Engineer: The site on this anti-sigma factor antagonist from an Armatimonadota bacterium mixes greasy side chains with polar groups and several arginines. How does a helical minibinder cover the first while satisfying the rest?

The target is: MAEVSARGISAPVLSVAIVPCPKGHHLAAVSLRGELDRSNEEEARRVIDRCLSRGASSLVVDLGGLTFMDSSGINLLVRTYNTLMQRHGRLALVAPPGPVRRILEIVRLSPRVPIYNSLQHALADLGVPAPRAEPPPRPADSLHRRG

The starting binder is: SKWQREILENQVERLFEILKELRKMDLSEEDKKIVKEFKDRLMELFEEYLKTGTDEAFKAFVNVFLRFIKFVERLN

The predicted pose of the binder on its target:
Amino acid sequence: MAEVSARGISAPVLSVAIVPCPKGHHLAAVSLRGELDRSNEEEARRVIDRCLSRGASSLVVDLGGLTFMDSSGINLLVRTYNTLMQRHGRLALVAPPGPVRRILEIVRLSPRVPIYNSLQHALADLGVPAPRAEPPPRPADSLHRRG
Amino acid sequence: SKWQREILENQVERLFEILKELRKMDLSEEDKKIVKEFKDRLMELFEEYLKTGTDEAFKAFVNVFLRFIKFVERLN
Repeated sequence: MAEVSARGISAPVLSVAIVPCPKGHHLAAVSLRGELDRSNEEEARRVIDRCLSRGASSLVVDLGGLTFMDSSGINLLVRTYNTLMQRHGRLALVAPPGPVRRILEIVRLSPRVPIYNSLQHALADLGVPAPRAEPPPRPADSLHRRG
Repeated sequence: SKWQREILENQVERLFEILKELRKMDLSEEDKKIVKEFKDRLMELFEEYLKTGTDEAFKAFVNVFLRFIKFVERLN
């Protein structure tokens, strides 16, 4: 009712940006900032779809700039995962400790989708071809699959 | 989708685990009423998802489940 409107603070507009990646054409990253909900989930989906149509098979979705996410964001991530799996791709998320990370844990998207503390760690993991002879010597300080 | 269903089934399982723990607490009558309303709504939405398989039913359930978790956290 009017109480929500009378709180009077415009919600920040969702910002969705493709992050420049120094790796090849098969890796893309998208950064989300602000609040993700039903009113703007389609905007995020369109940017993600653009990355996929340009040939990305590994995608990082950086949620570190979000201050709010609800089930619309969860559904977006589930649908993105399904699309990538159909093309034998990979999805990784960036969600440092905080409210959005907590939501991902409550919903238990891990272990299907790894969740990293930083974009740098996610890009390093997704940008490295499978090791040829031995496992990587140091796990990043990333949490890999905390689930 | 198959993953949506797995997520909801997991959340229903957790709902009943949480309800079991809440029964051990000395909740106010108002809080007991709120817990019952959450449980009834979640089971209604789960049934709707099982019947329809729609994104809308999935999102509705998850939204209510997240609010339930926040409510339970404030009880502690």

Analyst: It presents two helices. Helix 1 lies against the target's Y81, L109 and R112, while helix 3 spans S71, N75 and I106. The structures are computed, and every effect on binding comes from a calculation rather than an experiment.

Engineer: Each trial is compared with the baseline, the best design so far. What does I69F do? The binder's I69, in helix 3, rests against the target's I106.

Analyst: The modelled interface is essentially unchanged, so I69 stays. Phenylalanine meets the same residue, and the binder's Q11 gains a hydrogen bond to the target's V107 backbone. The extra bulk seems tolerated but unrewarded.

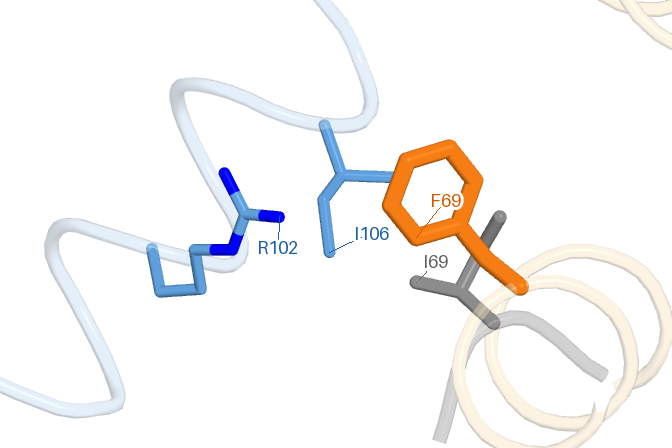
I69F near the target's R102 and I106, with the old side chain gray, the new one orange and target residues blue. In every panel, a dashed line is a polar contact in that particular model; a bond that most other predictions lack is treated as absent in the text.

Engineer: In helix 1, the binder's E6 forms a salt bridge with the target's R112. What about E6M?

Analyst: It is predicted to impair binding and is dropped. Methionine finds no lasting contact, probably because it has the length to approach the arginine but no charge to hold it.

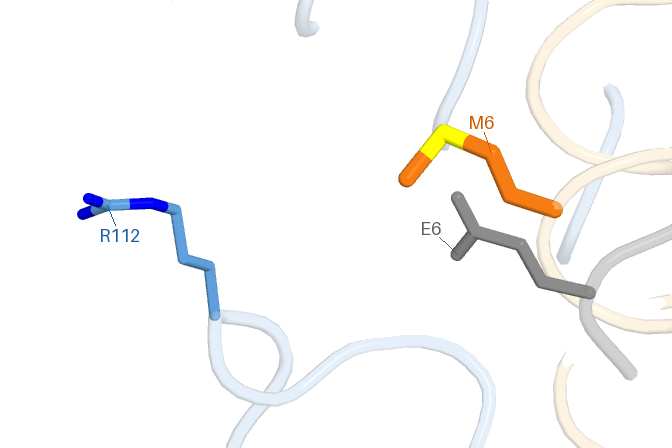
E6M beside the target's R112.

Engineer: The binder's N10, on the same helix, has no consistent partner. How does N10Q fare?

Analyst: Predicted binding hardly moves, and N10 remains. The longer amide only grazes the target's R108, apparently too lightly to matter.

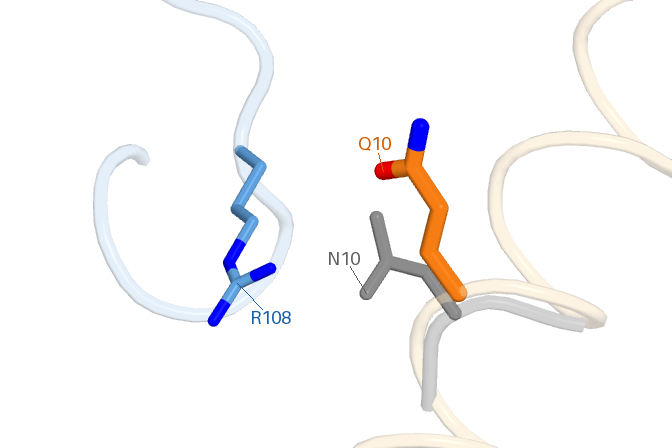
N10Q with the target's R108.

Engineer: Then K59S, in helix 3. The binder's lysine pairs with the target's E41, lies against S71, S72 and N75, and hydrogen-bonds to S71 through its backbone.

Analyst: The modelled interface deteriorates sharply, so the baseline stands. Only the backbone hydrogen bond survives. Serine is probably too short to cover that surface or reach a charged partner.

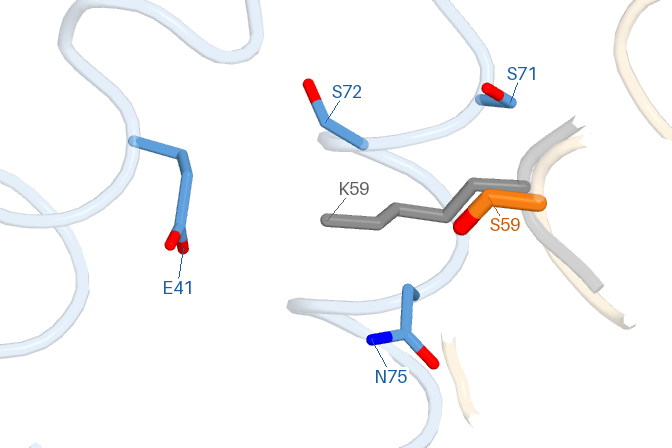
K59S among the target's E41, S71, S72 and N75.

Engineer: The binder's F65, also in helix 3, leans on the target's I106. What happens with F65I?

Analyst: It makes little difference to predicted binding and is not kept. Isoleucine loses steady contact with the target, while the binder's Q11 picks up a hydrogen bond to the I106 backbone. Either that compensates or the ring contributes little.

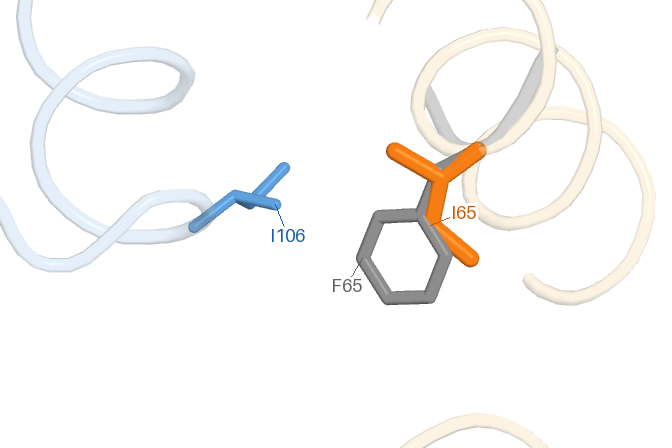
F65I near the target's I106.

Engineer: Its neighbor L66 nestles against the target's I103 and I106. And L66D?

Analyst: That mutation is predicted to impair binding severely, and leucine stays. The binder can no longer be placed reliably, so any new contacts are uncertain. Burying a carboxylate against isoleucines would cost it its water without supplying a partner, which is a likely cause.

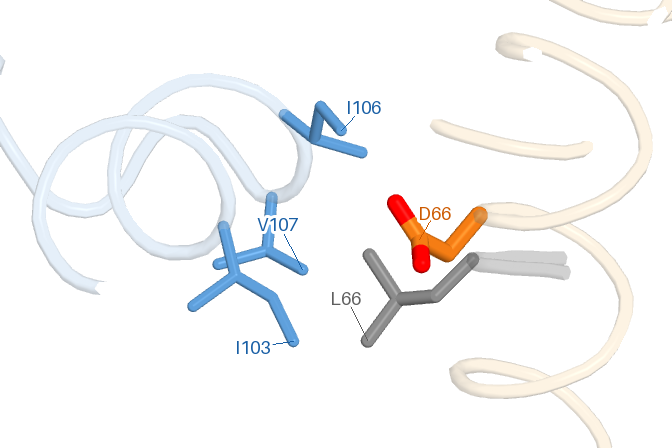
L66D with the target's I103, I106 and V107.

Engineer: In helix 1, the binder's R14 hydrogen-bonds to the backbone of the target's I106. What does R14K give?

Analyst: The modelled interface deteriorates, so R14 is retained. Lysine loses that bond and sits near the target's positive R108, and the binder's K59 also loses its salt bridge to E41. Arginine's longer, forked tip may reach the backbone carbonyl more readily.

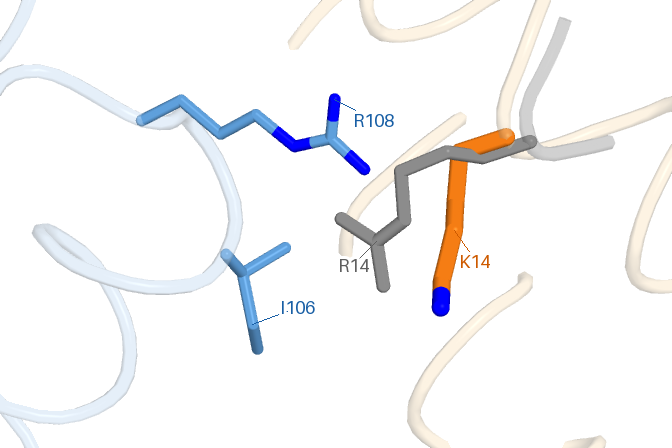
R14K beside the target's I106 and R108.

Engineer: What about L66R, replacing the binder leucine that touches the target's I103 and I106?

Analyst: Predicted binding is heavily impaired, and the mutation is discarded. No dependable arrangement of the complex emerges. With both charge signs faring badly, the likely trouble is putting a charge on this greasy patch at all.

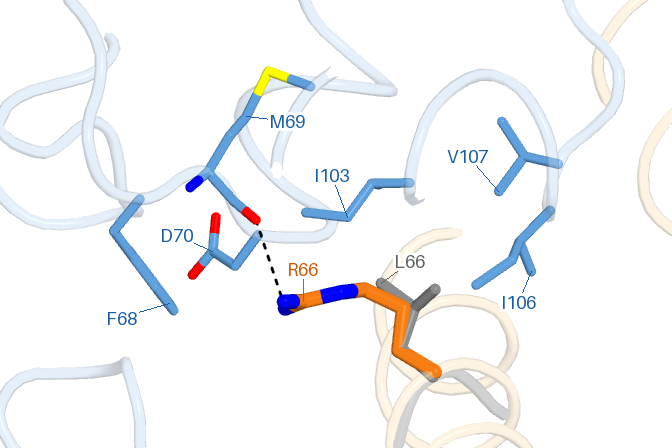
L66R with the target's F68, M69, D70, I103, I106 and V107.

Engineer: K59E reverses the charge of the binder lysine that bridges to the target's E41 and covers S71, S72 and N75. What is the result?

Analyst: The modelled interface improves, and this becomes the baseline. Glutamate pairs with the target's R38 instead, keeps the packing and the backbone bond to S71, and adds a hydrogen bond to N75. This seems to outweigh the binder's losses: N63 no longer bonds to S71, and D55 no longer packs against N75. With partners of both signs nearby, either charge can apparently work if the side chain reaches, which serine could not.

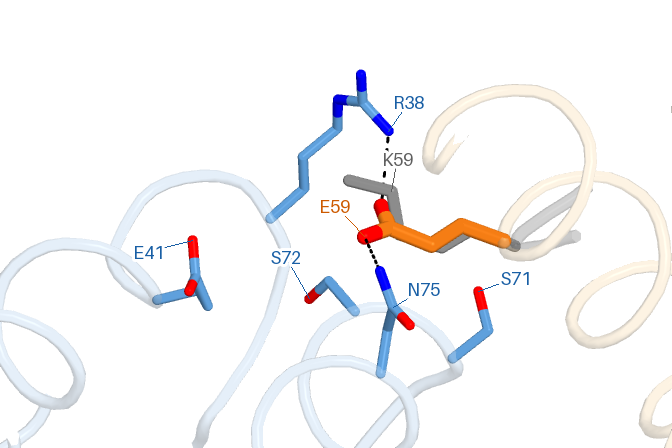
K59E among the target's R38, E41, S71, S72 and N75.

Engineer: With E59 in place, consider Q11H. The binder's Q11, in helix 1, just brushes the target's V107.

Analyst: It is predicted to impair binding, so Q11 stays. Histidine actually sits more fully against V107, and the contacts do not explain the decline.

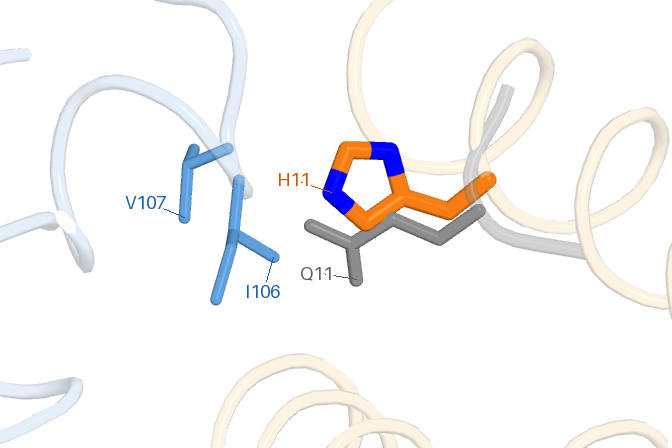
Q11H near the target's I106 and V107.

Engineer: The binder's F58, in helix 3, lies against the target's I74 and N75. How does F58H turn out?

Analyst: The modelled interface deteriorates, and the baseline keeps F58. Histidine meets the target's V78 instead, and the whole binder shifts. Its W3 leaves V78, L109 and V113 and picks up M85, while its Q4 gains contacts with V78 and N82. The larger, nonpolar phenyl ring may help hold both helices in register.

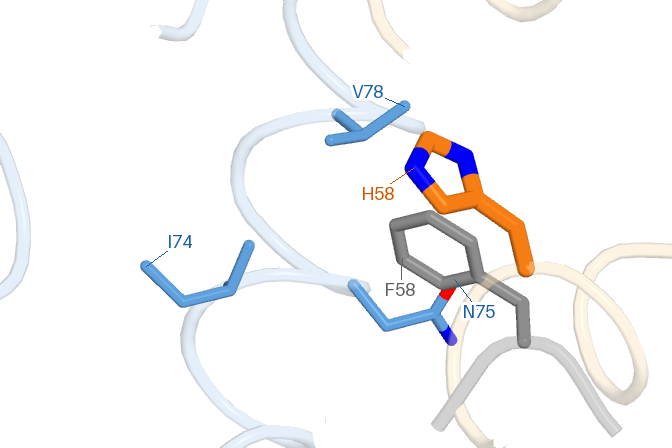
F58H with the target's I74, N75 and V78.

Engineer: E59D shortens the binder's glutamate by one carbon. That glutamate pairs with the target's R38 and contacts S71, S72 and N75. What follows?

Analyst: A steep deterioration of the modelled interface, so E59 remains. The binder's placement becomes too uncertain to read contacts from. Since lysine and glutamate both serve where serine and aspartate do not, length appears to matter more here than the sign of the charge.

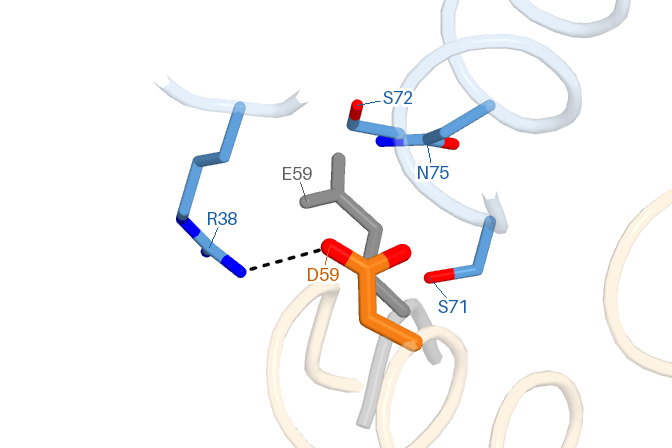
E59D among the target's R38, S71, S72 and N75.

Engineer: What about F65W, enlarging the binder ring that rests on the target's I106?

Analyst: Predicted binding stays about level, and F65 is kept. Tryptophan hydrogen-bonds to the I106 backbone, while the binder's Q11 bonds to the target's V107 backbone and its V62 meets I74. These additions bring no clear benefit. Taken with F65I, this suggests the position accepts a range of hydrophobic shapes.

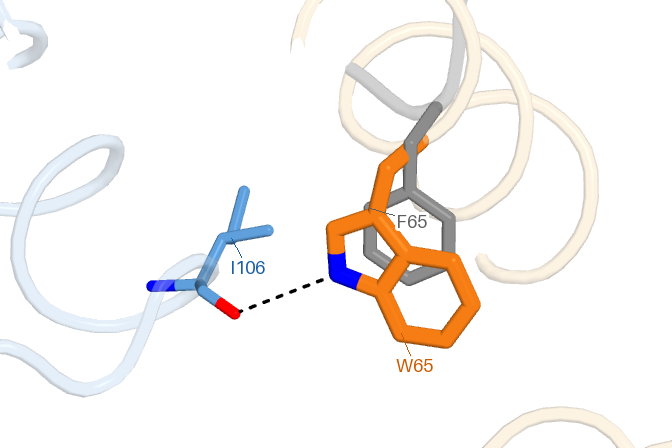
F65W beside the target's I106.

Engineer: And L66K, where the binder's leucine sits on the target's I103 and I106?

Analyst: The modelled interface deteriorates greatly, leaving the baseline as it is. Once again the complex has no trustworthy geometry. Lysine's hydrocarbon stem probably cannot offset its charged tip, consistent with aspartate and arginine here.

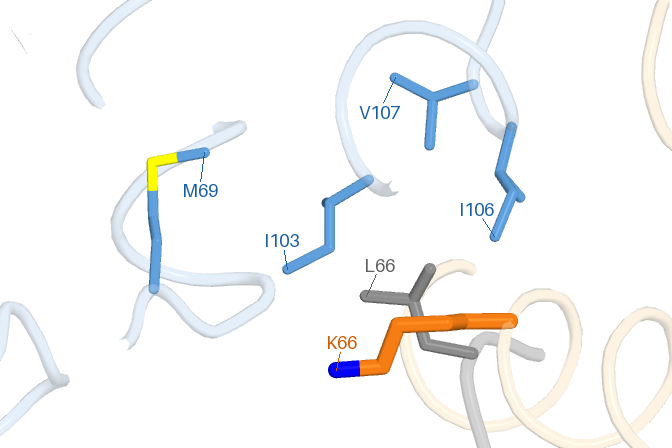
L66K with the target's M69, I103, I106 and V107.

Engineer: The binder's D55, in helix 3, hydrogen-bonds to the target's N75 and forms a salt bridge with R79. What does D55Q do?

Analyst: It is predicted to impair binding badly and is set aside. Glutamine only skims those two residues, and the binder's Q4 loses its own bond to N75. New contacts from the binder's Q4, E59 and V62 to the target's V78, S72 backbone and I74, respectively, do not make up for it. The short carboxylate likely anchors a polar network, although charge and length change together here.

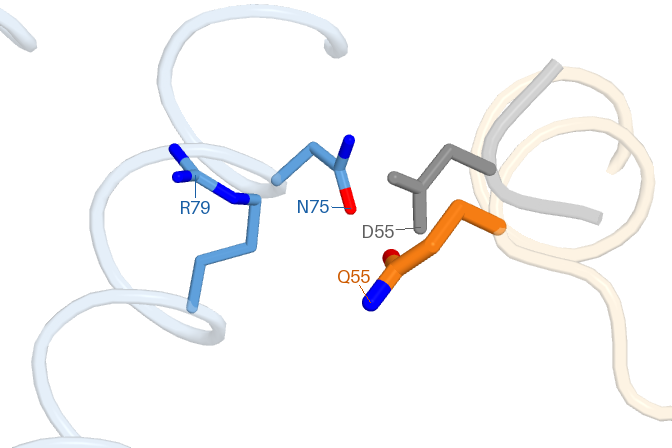
D55Q near the target's N75 and R79.

Engineer: Early in helix 1, the binder's W3 sits among the target's V78, Y81, L109, R112 and V113. How does W3F fare?

Analyst: It is predicted to improve binding and joins the baseline. Phenylalanine touches all the same residues, while the binder's R14 stops packing against the target's R108. The smaller ring may fit this largely hydrophobic pocket more comfortably, but the contacts alone do not establish why.

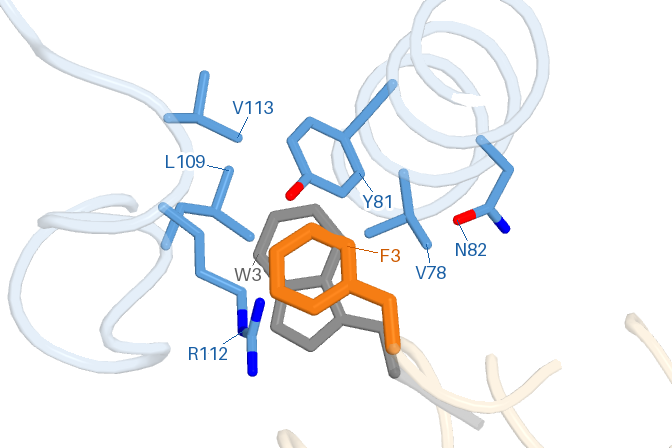
W3F among the target's V78, Y81, N82, L109, R112 and V113.

Engineer: Which design comes out best overall?

Analyst: The one carrying W3F+K59E. Its modelled interface is greatly improved over the start, and is predicted with confidence.

Its sequence is: SKFQREILENQVERLFEILKELRKMDLSEEDKKIVKEFKDRLMELFEEYLKTGTDEAFEAFVNVFLRFIKFVERLN

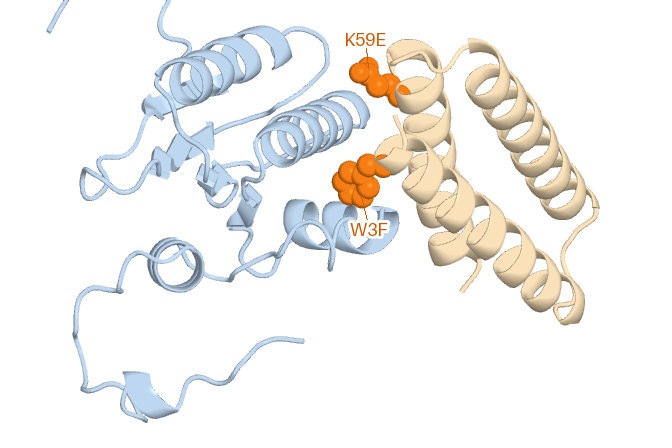
The final complex, with the target pale blue, the binder pale orange and the side chains that differ from the start as orange spheres.

Engineer: So what does this target want from a binder?

Analyst: The predictions favor nonpolar anchors combined with well-placed charges. The binder's F3 fills the pocket around the target's Y81 and L109, F58 covers I74, and L66 sits on I103 and I106. Among the charges, the binder's E6 pairs with the target's R112, D55 with R79 and E59 with R38, while R14 reaches the I106 backbone. Binder positions 10, 65 and 69 look more forgiving, at least for the mutations tried.

The predictions argue against a charge at binder position 66, a short side chain at 59, histidine at 11 or 58, lysine at 14, and removing the acids at 6 and 55. They favor the right reach and chemistry at each anchor over simply adding bulk or contacts.